Target, a PadR family transcriptional regulator from the TACK group: MEESKALKRLKDKLTKENLWLYVIKELSERPMYAYQVKVSLREKYGINVATVTVYTVLYKMEREGLIVKVRSGDDKLYTPTERGLEQFKLGLDFIREVSEKLRGVS

Starting nanobody, numbered sequentially along its chain: EVQLVESGGGLVQPGGSLTLSCAASGFTFRRYAMAWYRQAPGKKRELVAAITVTGGTFYMDSVKGRFTISRDNAKNSVYLQMNSLRAEDTAVYYCARFGASPDEKESWGQGTLVTVSS

Modelled complex:
Amino acid sequence: MEESKALKRLKDKLTKENLWLYVIKELSERPMYAYQVKVSLREKYGINVATVTVYTVLYKMEREGLIVKVRSGDDKLYTPTERGLEQFKLGLDFIREVSEKLRGVS
Amino acid sequence: EVQLVESGGGLVQPGGSLTLSCAASGFTFRRYAMAWYRQAPGKKRELVAAITVTGGTFYMDSVKGRFTISRDNAKNSVYLQMNSLRAEDTAVYYCARFGASPDEKESWGQGTLVTVSS
């Protein structure tokens, strides 16, 4: 019962290539340092990515206004903005819509 | 204009409790993450607790299990319930609002003094 390459590719596209969804979800539960985001991705979702990938994703999300930094000593916590939460909801709505259309539900 | 007004500080014995309040005005409160910082004499200001727009919380290690941050969006207020107070909790406590975008600076209240002394 091996999963196909196509299914594996879909899973990668919905996880590793769209980490912002999981990051917003985790930060909505509490503000986190970058290393805690990496740990949460691994522990809650089984998503293992390099540290540099996490920092790159956080940088891009901040530039898009999805998250902001909060100074904590010499380090920074991340927390979502209202825009980040709106985009997250729209992202989940889109995924649901695609699933419903492919199943034949309108 | 953004205003953050802290209250509830005072003198309390070790092991005691206090509730700090922060009344916010001049912005759409529910859209912003909030925090409490503190600064003891001769020390750097440190983050004590933070609360996201959805109510998720963060605490510094030394206050976990003793302090609780909360918010009431209907009252435009953020609170810090401080239990089992210790001498090292003595500080000026500041309410803070984080920016909602990279270009928006955080805002601070004037602070309220908490003194824990026998």

All structures here are computer models, and every effect on binding is predicted from them rather than measured.

Problem: In the binder's CDR2 loop, V53 rests against L85 on a target helix. What does V53I do?

Solution: It gives a predicted gain, and this variant becomes the parent sequence for the next step. I53 keeps the L85 contact and also reaches target T81 and E82. Its extra carbon probably fills space beside the helix while preserving valine's branched, nonpolar character.

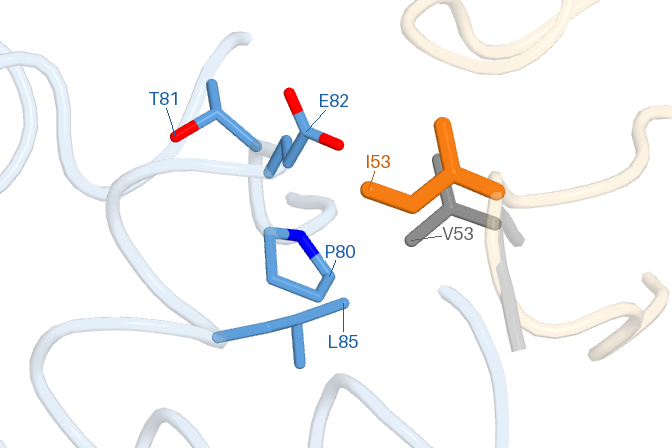
V53I beside target P80, T81, E82 and L85, with the old side chain gray, the new one orange and target residues blue. Each close-up shows one of several predicted models, with close polar atoms joined by dashes; a bond that most other predictions lack is treated as absent in the text.

Problem: Binder R31, in CDR1, lies against target E82 and forms a salt bridge with it. How does R31K fare?

Solution: The mutation is predicted to be harmless but brings no advantage, so the parent sequence stays. K31 makes the same contact and salt bridge, suggesting that either positive side chain suits this glutamate.

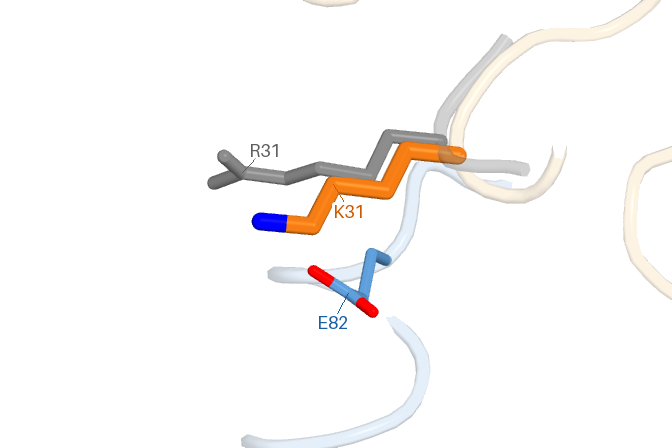
R31K next to target E82.

Problem: P102, in the binder's CDR3, touches E62 on a target helix. What follows from P102Q?

Solution: Predicted binding is about the same, and the mutation is not kept. Q102 still meets E62, so this contact does not seem to require proline's rigid ring.

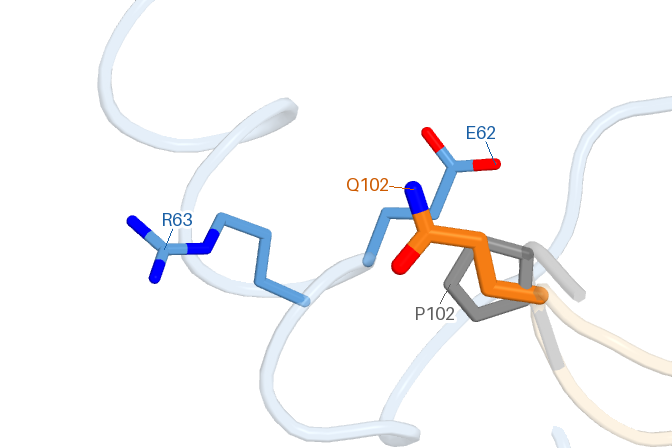
P102Q with target E62 and R63.

Problem: R31A removes the binder side chain that pairs with the negative charge of target E82. What is the effect?

Solution: There is no clear predicted gain or loss, and the parent sequence stands. A31 only grazes E82, and the neighboring binder R30 also loses its salt bridge to that residue. These charge pairs may contribute little overall, as often happens where water competes for them.

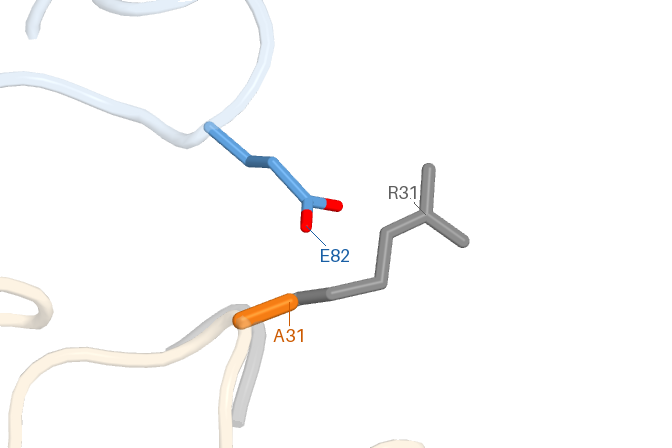
R31A alongside target E82.

Problem: Binder G56, in CDR2, skims the target's E29, R30 and P31. In CDR3, P102 touches target E62 and E106 forms a salt bridge with target R71. What happens with G56K/P102F/E106S?

Solution: The result is a large predicted loss, and the mutations are dropped. The binder can no longer be placed reliably, so its new contacts are unknown. Crowding at position 56 or removal of the salt bridge could contribute, but this step cannot separate the mutations.

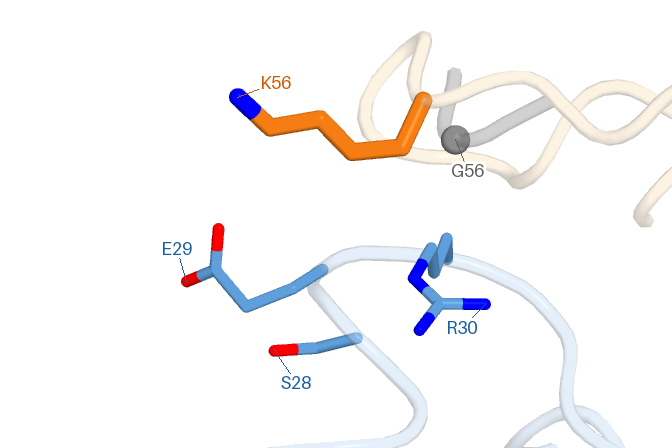
G56K near target S28, E29 and R30.

Problem: In CDR2, binder T54 hydrogen-bonds to the backbone of target S28 and leans on L85. How does T54L compare with the parent sequence?

Solution: It is predicted to bind about equally well and is not adopted. L54 gives up the hydrogen bond but keeps the L85 contact. Either the bond matters little or the added nonpolar surface makes up for it.

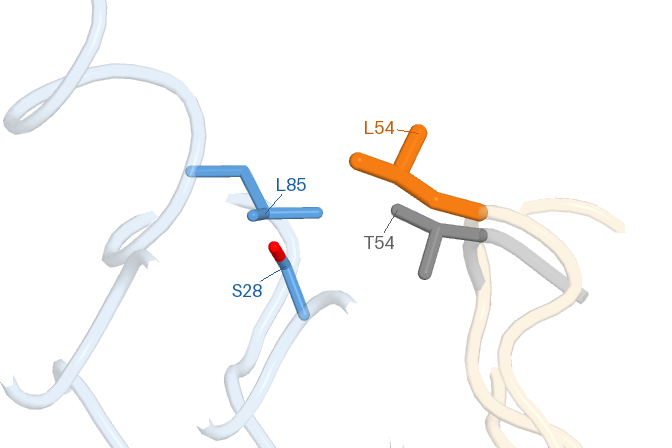
T54L with target S28 and L85.

Problem: Binder I53 nestles against target T81, E82 and L85. What comes of I53H?

Solution: The variant is predicted to bind far worse, so I53 stays. No dependable bound arrangement emerges. Histidine's flat, polar ring is probably a poor match for a site that accepts branched hydrocarbon side chains.

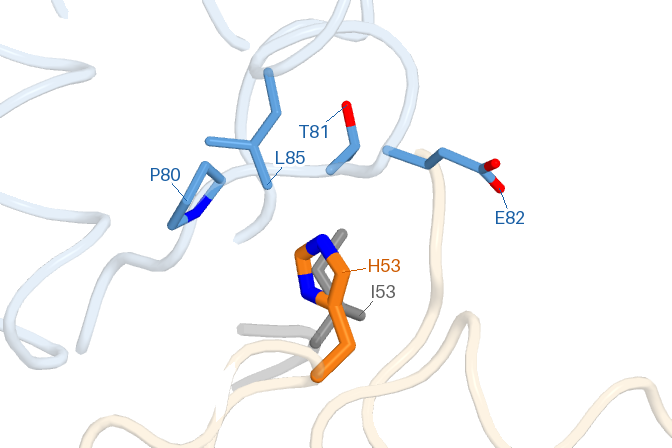
I53H among target P80, T81, E82 and L85.

Problem: The binder's CDR2 residue T57 makes only glancing contact with target E29, R30 and P31. What does T57Y change?

Solution: This step is predicted to be neutral, and the parent sequence is retained. Y57 brushes the same residues just as lightly, so the larger ring apparently finds no additional surface to cover.

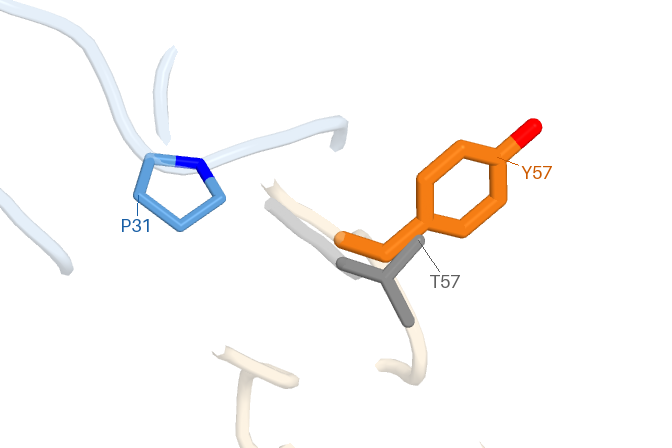
T57Y near target P31.

Problem: In the binder's CDR2, I53 contacts target T81, E82 and L85, G56 skims target E29 to P31, and F58 lies against target P31, Y33 and L77. How does I53K/G56H/F58I fare?

Solution: The combination is predicted to be very harmful and is discarded. With no trustworthy model of the complex, the cause remains open. Lysine brings charge near a leucine, histidine adds bulk beside a target loop, and isoleucine removes an aromatic face, any of which might matter.

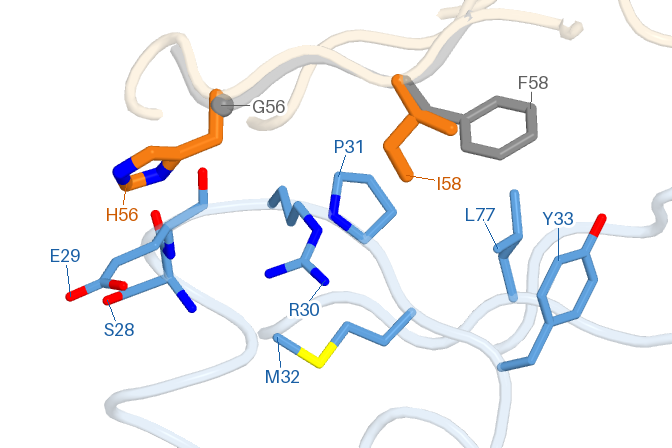
F58I and G56H, overlaid on the parent's pose, with target S28, E29, R30, P31, M32, Y33 and L77.

Problem: Binder G56 lies at the edge of target E29 to P31. In CDR3, F98 presses on V70 in a target strand, while S101 grazes target V68. What does G56Y/F98E/S101L do?

Solution: A large predicted loss leaves the parent sequence in place. The binder's position becomes uncertain. A negative charge against nonpolar V70 is a plausible cause, as is a bulky ring replacing glycine, but neither is tested alone.

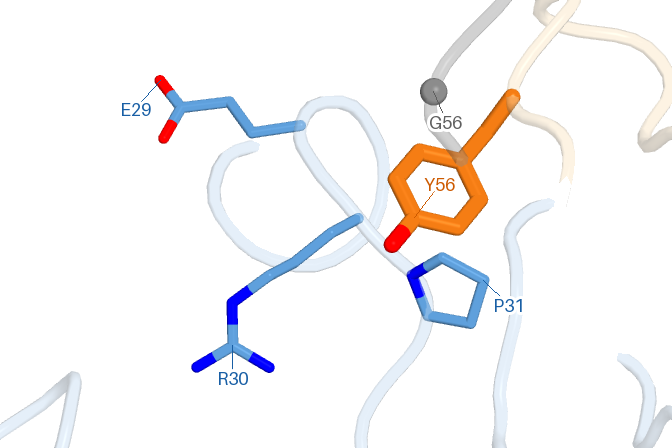
G56Y beside target E29, R30 and P31.

Problem: A100, in the binder's CDR3, lightly touches target V68 and T81. What is the effect of A100S?

Solution: Predicted binding hardly moves, and A100 is retained. Serine makes the same faint contacts, and its added hydroxyl appears to find no steady partner on the target.

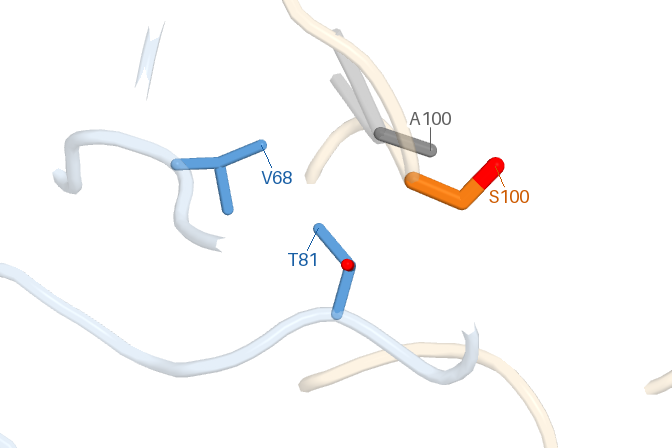
A100S with target V68 and T81.

Problem: Binder D103, also in CDR3, has no lasting contact with the target. What happens with D103N?

Solution: Removing the charge is predicted to be harmless, though the mutation is not carried forward. N103 likewise stays unengaged, which probably explains why the swap matters so little.

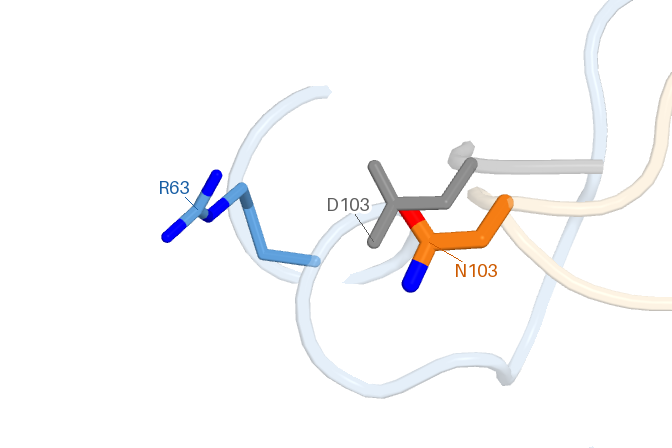
D103N shown with target R63.

Problem: Binder G56 and T57 both brush target E29, R30 and P31, while binder E106 pairs with target R71. What follows from G56N/T57N/E106L?

Solution: This variant is predicted to bind far worse and is set aside. Its modelled placement is too uncertain to read contacts from. Every variant replacing G56 shares this outcome, hinting that the loop needs glycine's small size or backbone freedom. Each also carries other mutations, however, here including one that removes the charge facing R71.

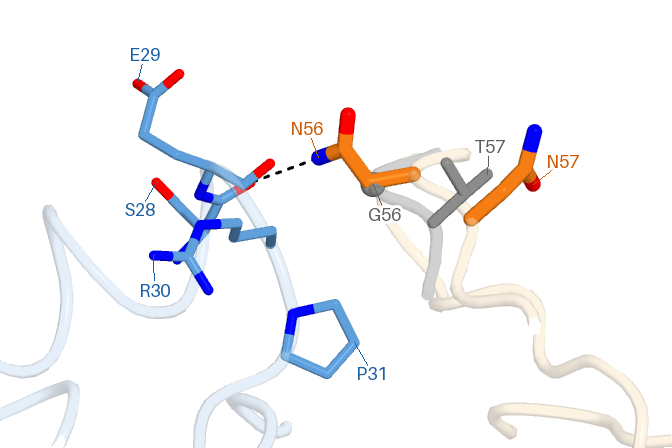
G56N and T57N near target S28, E29, R30 and P31.

Problem: Binder E106 forms its salt bridge with R71 on a target strand. How does E106P fare?

Solution: It is predicted to be harmful, so E106 stays. P106 makes no stable target contact, and the binder's framework shifts along the strand. Y37 moves its hydrogen bond from the backbone of target R71 to that of V70, and L47 trades target S72 for R71. The missing salt bridge, proline's backbone constraint or both may be responsible.

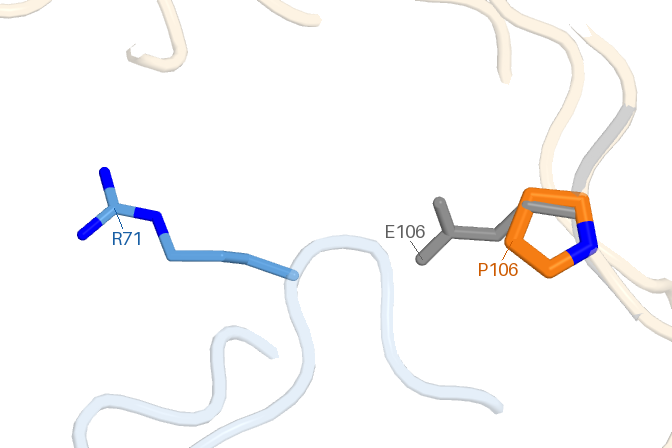
E106P next to target R71.

Problem: In the binder's CDR3, A100 grazes target V68 and T81, S101 grazes V68, and D103 has no steady partner. What does A100T/S101L/D103E do?

Solution: Together the mutations are predicted to be neutral, and none is kept. T100 settles against T81, L101 brushes target G65, and E103 remains free, while binder L47 gains contact with target V70. The added contacts bring no evident benefit. S101L is tolerated here, making it a less likely cause of the predicted loss with G56Y/F98E/S101L.

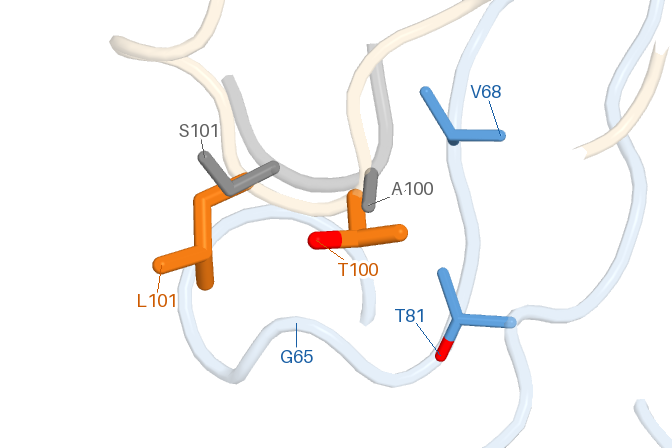
A100T and S101L with target G65, V68 and T81.

Problem: Binder I53 sits against target T81, E82 and L85. What is the result of I53Y?

Solution: The predicted loss is large, and isoleucine is retained. The model offers no reliable binding position. Taken with I53H, this suggests that the site has room for a modest aliphatic side chain but accommodates aromatic rings poorly.

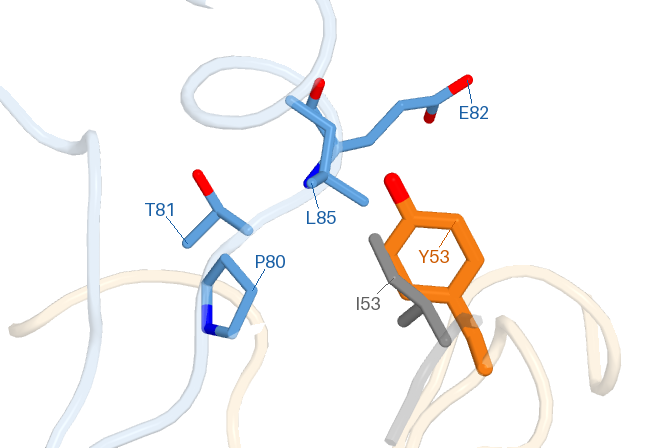
I53Y among target P80, T81, E82 and L85.

Problem: Binder P102 rests on target E62. How does P102V compare?

Solution: It is predicted to bind about as well as the parent sequence, which stays unchanged. Valine maintains the E62 contact, as glutamine does, so this position seems to accept both polar and nonpolar side chains.

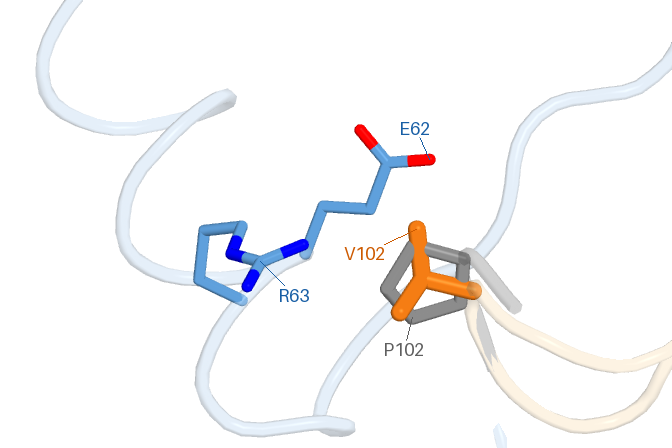
P102V beside target E62 and R63.

Problem: Binder R31 forms a salt bridge with target E82, T54 hydrogen-bonds to the backbone of target S28 and touches L85, and P102 meets target E62. What happens with R31K/T54P/P102Q?

Solution: The combination is predicted to be helpful and becomes the new parent sequence. K31 and Q102 preserve their predecessors' contacts, while P54 lies against S28 without the hydrogen bond. Binder T52 regains contacts seen in the starting design: a hydrogen bond to the S28 backbone and packing against target R30. The binder's own R30 loses its salt bridge with E82.

R31K and P102Q are each predicted to be neutral alone, so one possibility is that P54 holds CDR2 in a favorable shape. T54P is not tested alone, however, and the predicted gain belongs to the set.

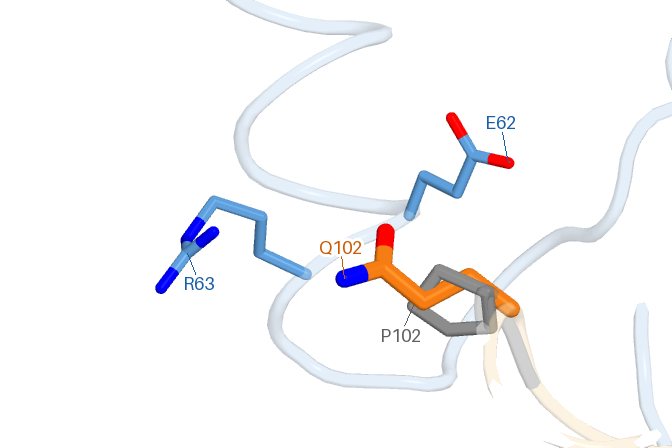
P102Q with target E62 and R63.

Problem: In the binder's CDR3, F98 presses against target V70. What does F98I do?

Solution: The variant is predicted to bind better and replaces the parent sequence. I98 touches the same V70, so the contacts alone do not explain the difference. A compact, branched side chain may simply fit this strand more comfortably than a ring.

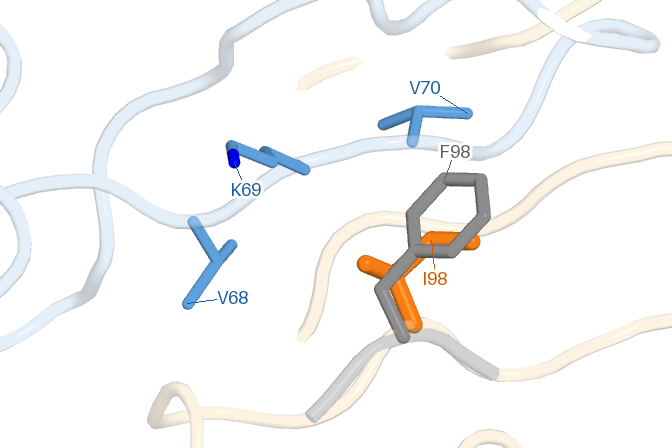
F98I beside target V68, K69 and V70.

The best design overall carries R31K/V53I/T54P/F98I/P102Q. It is predicted to bind far better than the starting nanobody, and its interface is modelled with confidence.

Final sequence: EVQLVESGGGLVQPGGSLTLSCAASGFTFRKYAMAWYRQAPGKKRELVAAITIPGGTFYMDSVKGRFTISRDNAKNSVYLQMNSLRAEDTAVYYCARIGASQDEKESWGQGTLVTVSS

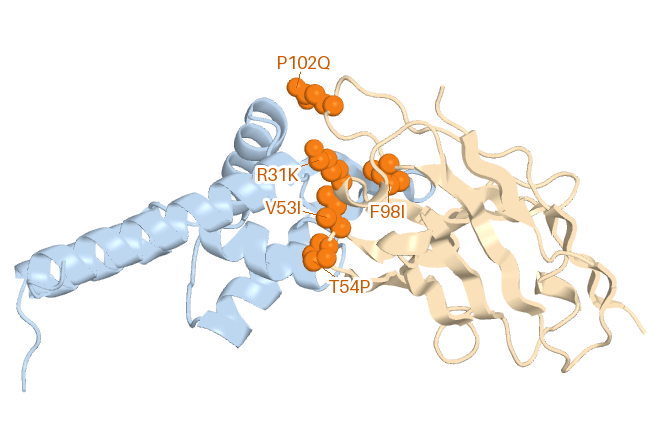
The whole final complex, with the target pale blue, the binder pale orange and side chains that differ from the start as orange spheres.

Against this target, the predictions favor medium-sized, branched nonpolar side chains at binder positions 53 and 98: I53 against target T81, E82 and L85, and I98 against target V70. They also favor keeping the negative E106 opposite target R71. In the best model, the binder's framework supports that same strand, with Y37 hydrogen-bonded to the R71 backbone and L47 against V70 and S72. In CDR2, T52 bonds to the backbone of target S28, P54 meets target S28 and L85, and aromatic F58 covers target P31 and L77. None of these supporting residues is tested in isolation.

Binder positions 31, 57, 100, 102 and 103 appear more forgiving, since the single mutations tried there leave predicted binding about level. The predictions argue against aromatic rings at position 53 and proline at 106. With less certainty, because the evidence comes from combined mutations, they also discourage replacing G56 or placing a charge at 53 or 98.